# Fitting a nanobody to a calponin-homology domain

The target is a calponin-homology (CH) domain-containing protein from Euteleostomi, and the binder is a 112-residue nanobody.

Target: MLLDWCRAKTRGYEHVDIQNFSSSWSDGMAFCALVHHFFPEAFDYSQLSPQDRRRNFEVAFSAAETHAECPQLLDVEDMVRMKEPDWKCVYTYIQEFYRCLVQKGLVKTKKS

Starting design: EVQLVESGGGLVQAGGSLRLSCVASGITVSDSPLAWYRQPPGNERDWVATILDDRLYYADSVKGRFTVSRDNAKNTLYLQMNSLEPEDTATYYCWDYENQIWGQGTLVTVSS

Structure prediction before any mutation:
């Protein structure tokens, strides 16, 4: 469901193969790819590197906050300090990003 | 079964204070990523605050005025609202990110 959505939106992005809500997000590239999919003018994905974790988190969270009004529910220093992020933290953030996109009309849901 | 029940809403004058409660069952509040949202009349739900791990996050519109806390013995999440403004009028909901469950909401009306 949400994991499959993340995989679909990041298909074709270099350095990204989303398999979970923890280790797949540890270098920040998955966040960058997901945000870039919806806001390709926000930054140049081709200039990012998996080794530059701090920058990747900063770029992704800043762009999501600026363009989707998604609150930064993940602390960059926490993400950099941990070898693997806590799956609950990543899942919570991606849910909020999804909700913000729905609210902006960038993701369609069935009328309920 | 997970259930969230908000209470503590009511009518209050501008400048006043109110404390909302969200009593949880089926989850442990201390272990759960939880949020407060609000829905002003005729509008969409807006994010107010989130507690995730040991960090609290607030919308800019409520920073310095609203405080989130927990009482683990009562399995309850609180929202202390100070310096209330008419723009804070809304139905307030708690949200469980992990189980994707809303409470029923509690109405707060702030009069000028």
């Amino acid at each position: 469901m949400l994991l499959d959505w993340c995989r679909a939106k990041t298909r074709g992005y270099e350095h990204v193969d989303i398999q979970n809500f923890s280790s797949s997000w540890s270098d920040g590239m998955a966040f960058c790819a997901l945000v870039h999919h919806f806001f390709p003018e926000a930054f140049d994905y081709s200039q990012l590197s998996p080794q530059d974790r701090r920058r990747n988190f900063e770029v992704a969270f800043s762009a999501a906050e600026t363009h989707a009004e998604c609150p930064q529910l993940l602390d960059v220093e926490d993400m950099v300090r941990m070898k693997e992020p806590d799956w609950k933290c990543v899942y919570t953030y991606i849910q909020e990003f999804y909700r913000c996109l729905v609210q902006k009309g960038l993701v369609k849901t069935k009328k309920s | 079964e997970v259930q969230l029940v908000e209470s503590g809403g009511g009518l209050v004058q501008a400048g006043g204070s109110l404390r909302l409660s969200c009593v949880a069952s089926g989850i442990t509040v201390s272990d759960s990523p939880l949020a407060w949202y609000r829905q002003p009349p005729g509008n969409e739900r807006d994010w107010v605050a989130t507690i995730l791990d040991d960090r609290l996050y607030y919308a800019d519109s409520v920073k310095g005025r609203f405080t989130v806390s927990r009482d683990n013995a009562k399995n309850t999440l609180y929202l202390q609202m100070n310096s209330l403004e008419p723009e804070d009028t809304a139905t307030y909901y708690c949200w469980d990110y992990e189980n994707q469950i809303w409470g029923q909401g509690t109405l707060v009306t702030v009069s000028s």

Every structure and outcome below is computed, with nothing measured in an assay. Numbering is sequential along each chain rather than by an antibody scheme.

The nanobody's CDR2 covers the target from Leu73 to Cys89, approaching the acidic Asp75, Asp78 and Asp86. Its CDR1 and CDR3 meet the helix bearing Lys88, Thr92 and Gln95. The framework also takes part: Trp47 rests against the target's Pro71 and Leu73, Tyr37 hydrogen-bonds to Glu96 and Arg99, and Glu44 touches Gln103.

Each trial modifies the template, meaning the best design so far. Substitutions always refer to the binder.

## Trial 1: Y97F

Y97F is strongly disfavored by the calculation. In CDR3, Tyr97 lies against the target's Thr92 and makes a backbone hydrogen bond to Gln95. With phenylalanine, the model cannot place the binder reliably. Only a hydroxyl has gone, suggesting that this group matters, although the starting contacts do not show why.

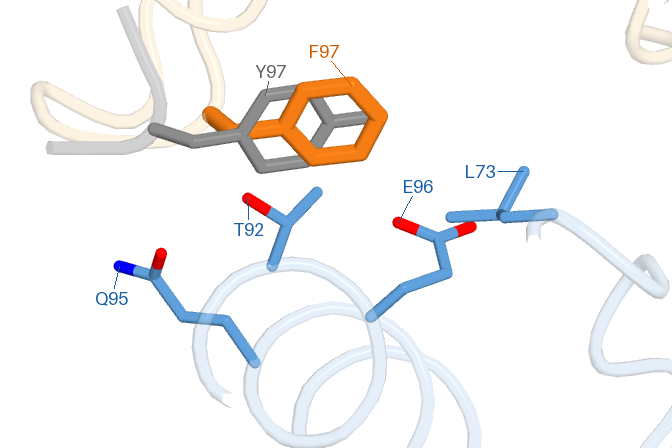
Y97F near the target's Thr92, Gln95 and Glu96, with the old side chain gray, the new one orange and target residues blue. The close-ups each come from a single predicted structure, whose polar contacts are dashed; the text follows the consensus of the predictions, so the two can differ.

## Trial 2: D53E

D53E is predicted to be tolerated, with no real gain, so the template stays. In CDR2, aspartate and glutamate both touch the target's Cys89 and put a negative charge near Asp86. The longer side chain leaves that mismatch in place.

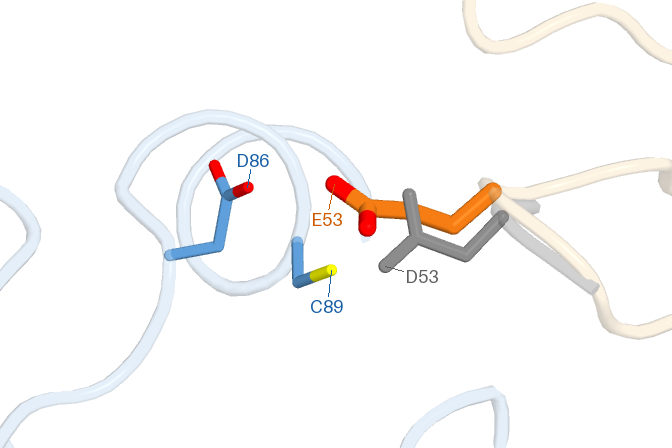
D53E beside the target's Asp86 and Cys89.

## Trial 3: E98K

E98K underperforms in silico. Glu98 in CDR3 forms a salt bridge with the target's Lys88, whereas lysine only grazes Tyr91 and Gln95. The binder's Asp53 takes over the pairing with Lys88, but apparently cannot offset a poorly engaged positive charge nearby.

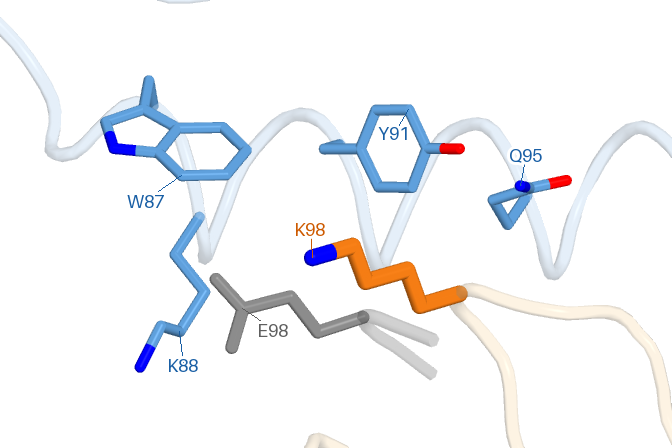
E98K with the target's Trp87, Lys88, Tyr91 and Gln95.

## Trial 4: T50M/L52Y

T50M/L52Y is predicted to be severely damaging. In the template's CDR2, Thr50 sits against the target's Leu73, and Leu52 against Cys89 and Thr92. The variant has no dependable binding mode. Both replacements are larger, so crowding is plausible, but neither can be blamed individually.

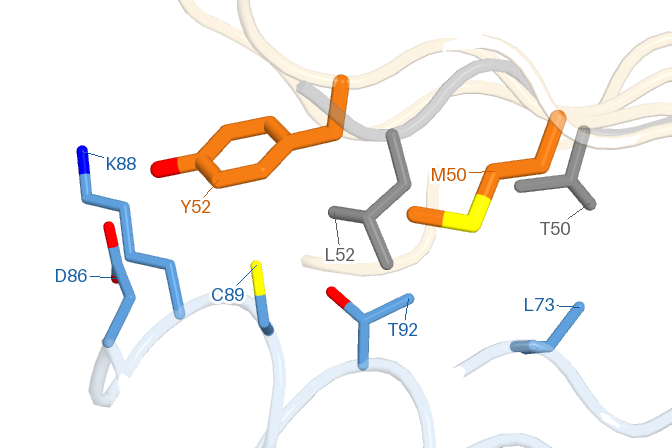
T50M/L52Y near the target's Leu73, Cys89 and Thr92.

## Trial 5: Y97G

The calculation heavily disfavors Y97G. Glycine removes the side chain that covers the target's Thr92 and makes CDR3 more flexible. Either effect could explain why no convincing complex emerges.

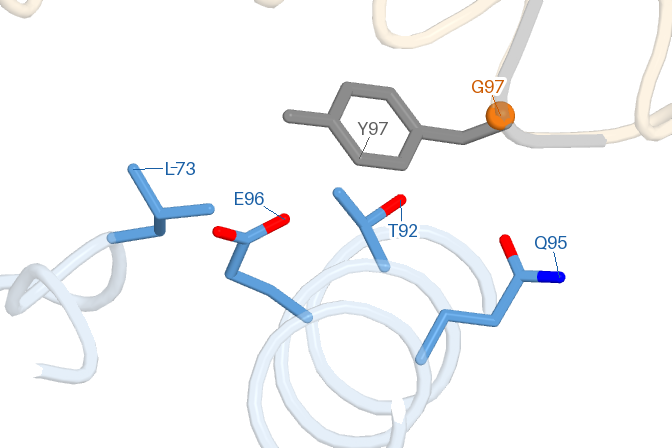
Y97G, laid onto the template's pose, near the target's Thr92 and Gln95.

## Trial 6: T50N/Y97R

T50N/Y97R underperforms by a wide margin in silico, and its placement is uncertain. Asparagine removes the threonine methyl group beside the target's Leu73, while arginine replaces the ring over Thr92 with a flexible, charged chain. Earlier results make position 97 a suspect, without clearing position 50.

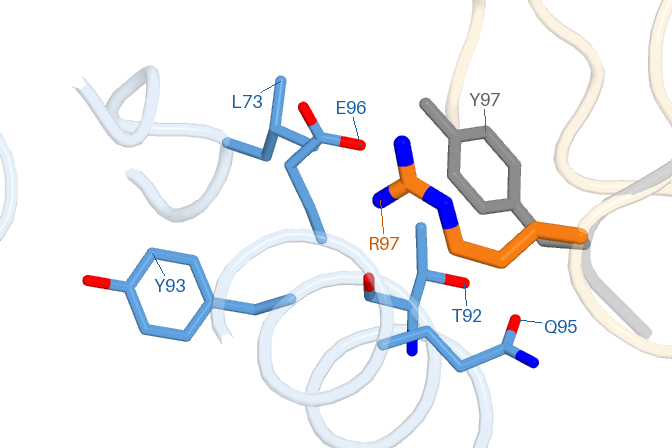
Y97R, laid onto the template's pose, near the target's Thr92, Gln95 and Glu96.

## Trial 7: L52Y/Y97F

For L52Y/Y97F, the prediction is again severe damage. Both original residues contact the target's Thr92, and the variant finds no credible arrangement. Since Y97F does this alone, we learn only that tyrosine at 52 does not rescue it.

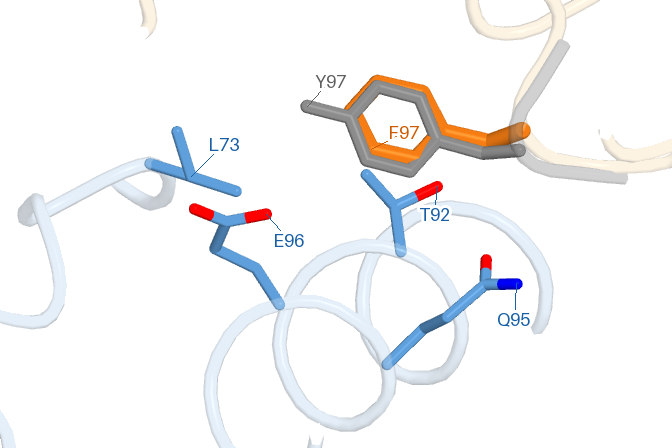
Y97F with the target's Leu73, Thr92, Gln95 and Glu96.

## Trial 8: L52W/Y57N

L52W/Y57N is strongly disfavored by the calculation, leaving the binder's position unresolved. The template's Tyr57, in CDR2, lies against the target's Leu73 and hydrogen-bonds to its backbone. Asparagine may be too short to cover Leu73, and tryptophan too bulky for Leu52's place beside Cys89.

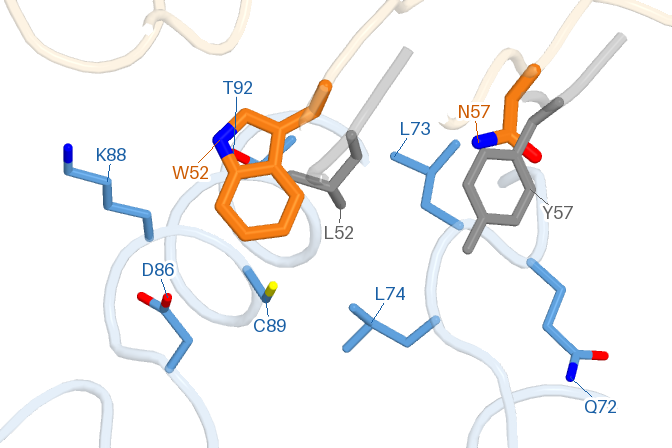
L52W/Y57N near the target's Leu73, Cys89 and Thr92.

## Trial 9: T50M/Y57F

In silico, T50M/Y57F falls far below the template, which is still the starting design. Both positions border the target's Leu73: methionine adds length, and phenylalanine lacks the hydroxyl available for bonding to the backbone. Without a trustworthy complex, their effects cannot be separated.

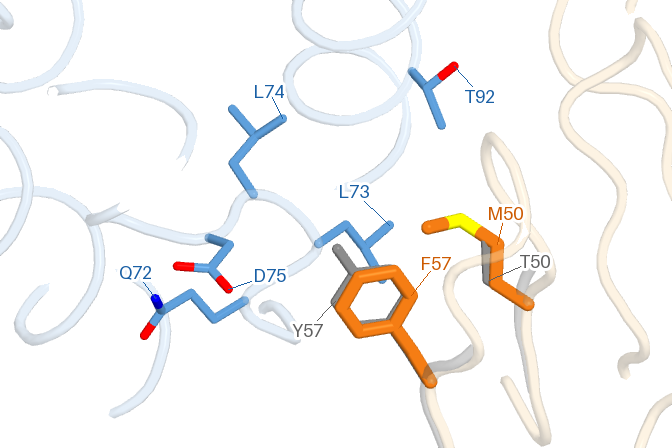
T50M/Y57F, laid onto the template's pose, near the target's Leu73, Asp75 and Thr92.

## Trial 10: D53Y/Y57K

D53Y/Y57K is predicted to be advantageous and becomes the template. Tyr53 replaces the like-charge encounter with the target's Asp86 with a hydrogen bond, and lies against Asp86, Lys88 and Cys89. Lys57 gives up the backbone bond to Leu73 but still touches that residue, while forming a salt bridge with Asp75.

Elsewhere, the binder's Glu98 settles against Lys88, and Tyr97 loses its backbone bond to Gln95. Both substitutions plausibly suit this acidic surface, so the credit belongs to the pair.

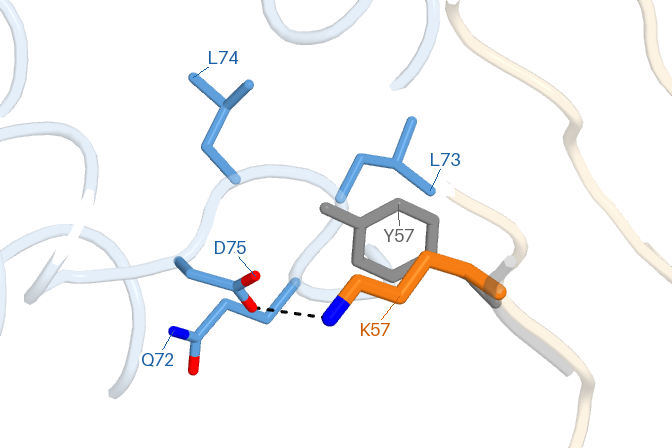
Y57K beside the target's Leu73 and Asp75.

## Trial 11: L52T

L52T underperforms badly in silico. In this template, Leu52 rests on the target's Cys89; threonine touches Thr92 instead, and the binder's Glu98 loses its close contact with Lys88. This isolated change suggests that leucine's nonpolar reach is needed here.

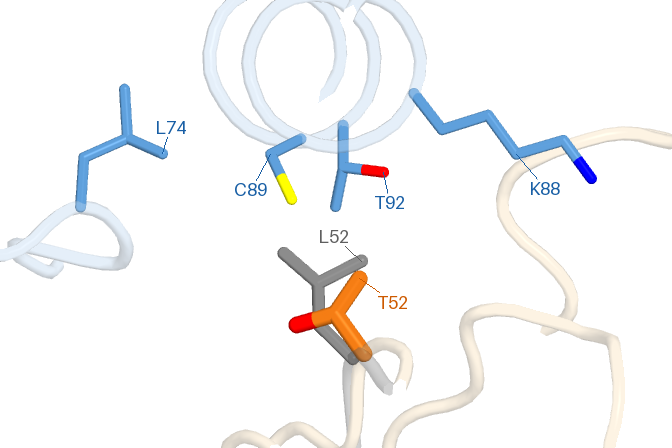
L52T near the target's Lys88, Cys89 and Thr92.

## Trial 12: S30R/R55K

The calculation favors S30R/R55K, and both substitutions are carried forward. In CDR2, Arg55 pairs with the target's Asp78 but lies near the positive Arg81. Lys55 avoids that encounter and forms salt bridges with both Asp75 and Asp78. Position 30, in CDR1, has no lasting contact before or after. The contacts therefore point to Lys55, though a contribution from Arg30 cannot be excluded.

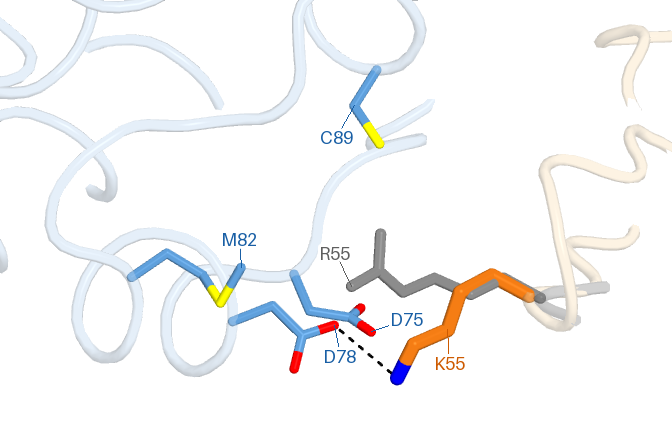
R55K beside the target's Asp75 and Asp78.

## Trial 13: E98M

E98M outperforms the template in silico and replaces it. By now, Glu98 only brushes the target's Trp87, Lys88 and Tyr91. Methionine nestles against Trp87 and Tyr91, suggesting that a long, nonpolar side chain suits these rings better than a loosely engaged charge.

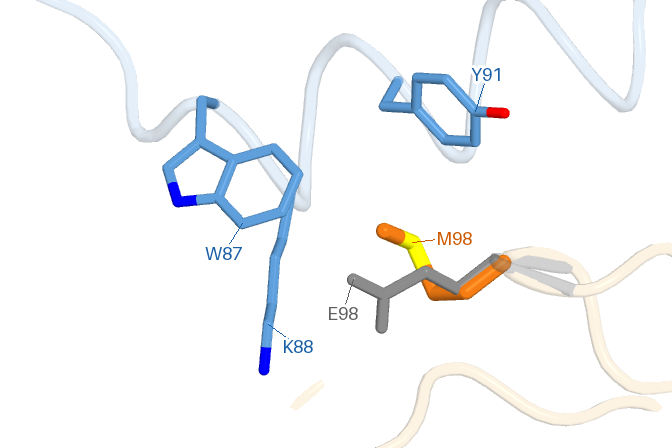
E98M with the target's Trp87, Lys88 and Tyr91.

## Trial 14: Y53F/Y97E

Y53F/Y97E is predicted to be highly damaging, with no reliable complex. In the template, Tyr53 hydrogen-bonds to the target's Asp86, and Tyr97 now bonds to Glu96 while touching it and Thr92. Phenylalanine cannot supply the first bond, and glutamate would bring a negative charge toward Glu96. Either could be responsible.

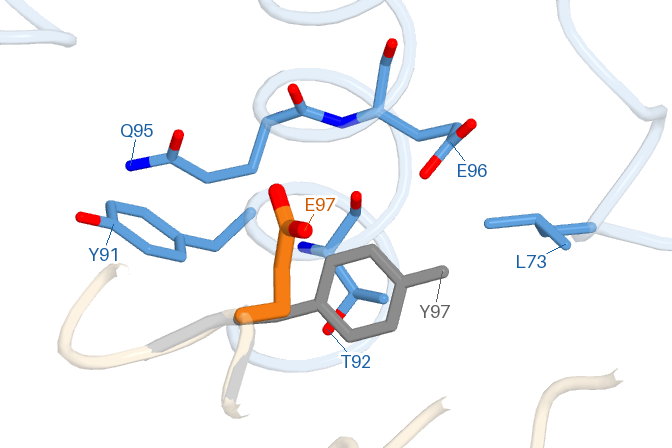
Y97E, laid onto the template's pose, near the target's Thr92 and Glu96.

## Trial 15: K55R/Y97S

K55R/Y97S is disfavored by the calculation. Arg55 keeps both salt bridges but again approaches the target's Arg81. Ser97 touches and hydrogen-bonds to Thr92, with a backbone bond to Gln95, but loses Glu96. The binder's Asp31 and Tyr53 also lose contacts with Lys88.

Serine is the only replacement at 97 to retain a defined complex. That hints at a role for the hydroxyl, although the backgrounds differ.

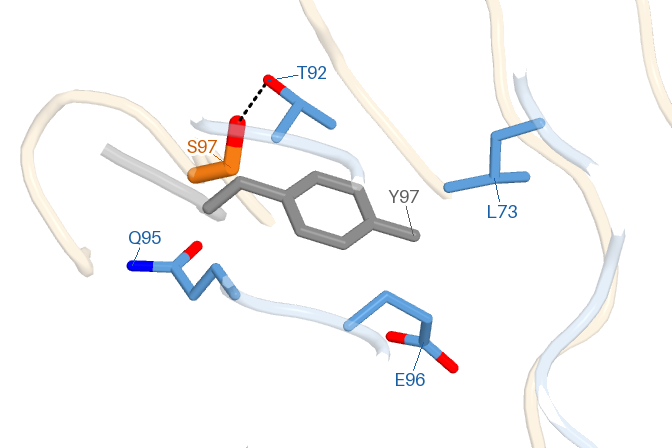
Y97S near the target's Thr92, Gln95 and Glu96.

## Trial 16: P33H/M98V

In silico, P33H/M98V underperforms. Pro33 in CDR1 touches the target's Thr92, whereas histidine contacts Lys88, Cys89 and Thr92, hydrogen-bonding to Thr92 and the Lys88 backbone. The shorter Val98 scarcely reaches Trp87 and Tyr91.

The binder gains a hydrogen bond from Gln100 to Gln95, but loses those from Asp31 to Lys88 and Glu44 to Gln103. The new contacts apparently do not repay these losses and the weaker packing at 98.

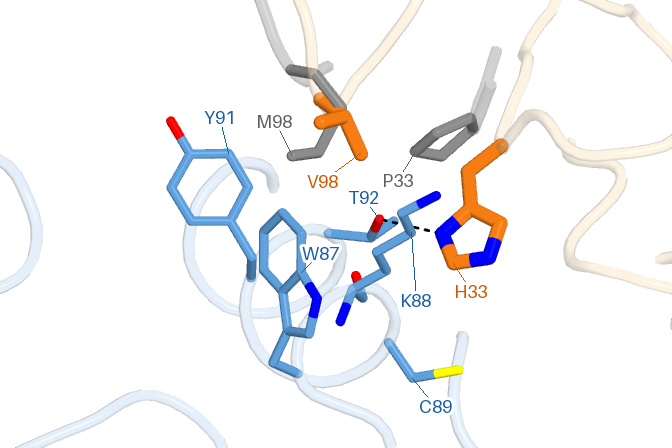
P33H/M98V with the target's Trp87, Lys88, Tyr91 and Thr92.

## Trial 17: Y53H/K55Y

The calculation strongly disfavors Y53H/K55Y. His53 keeps the hydrogen bond to the target's Asp86 but loses Cys89. Tyr55 touches and hydrogen-bonds to Asp78, in place of salt bridges with Asp75 and Asp78. Lost charge pairing and reduced packing may both contribute.

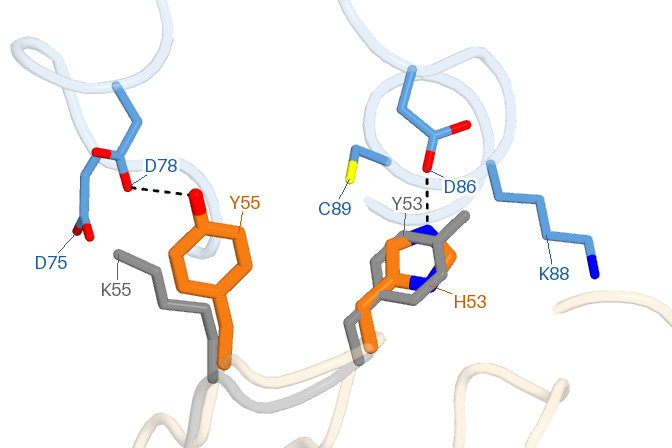
Y53H/K55Y near the target's Asp75, Asp78, Asp86 and Cys89.

## The resulting design

The best design comes from trial 13 and carries S30R/D53Y/R55K/Y57K/E98M. It is predicted to far outperform the starting design, with a confidently modelled interface.

Best design: EVQLVESGGGLVQAGGSLRLSCVASGITVRDSPLAWYRQPPGNERDWVATILYDKLKYADSVKGRFTVSRDNAKNTLYLQMNSLEPEDTATYYCWDYMNQIWGQGTLVTVSS

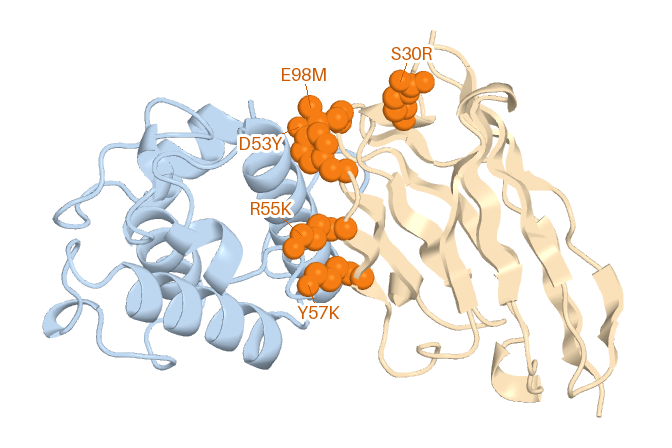
The whole complex, with the target pale blue, the binder pale orange and side chains that differ from the start as orange spheres.

## What this target wants

The predictions favor lysines at binder positions 55 and 57, facing the target's Asp75 and Asp78, and a tyrosine at 53 that bonds to Asp86 while covering Cys89. These arrived in paired substitutions, so their individual worth is uncertain.

Single substitutions give firmer support to Leu52 against Cys89 and Thr92, Tyr97 against Thr92 and Glu96, and the nonpolar Met98 against Trp87 and Tyr91. The binder's Thr50 and Trp47 cover Leu73, and Tyr37 bonds to Glu96 and Arg99, though the framework was never varied.

The calculations argue against replacing Tyr97, shortening Leu52 or putting lysine at 98. More tentatively, they discourage extra bulk at 50 or 52, an acid at 53, loss of the positive charge at 55 and a short side chain at 98.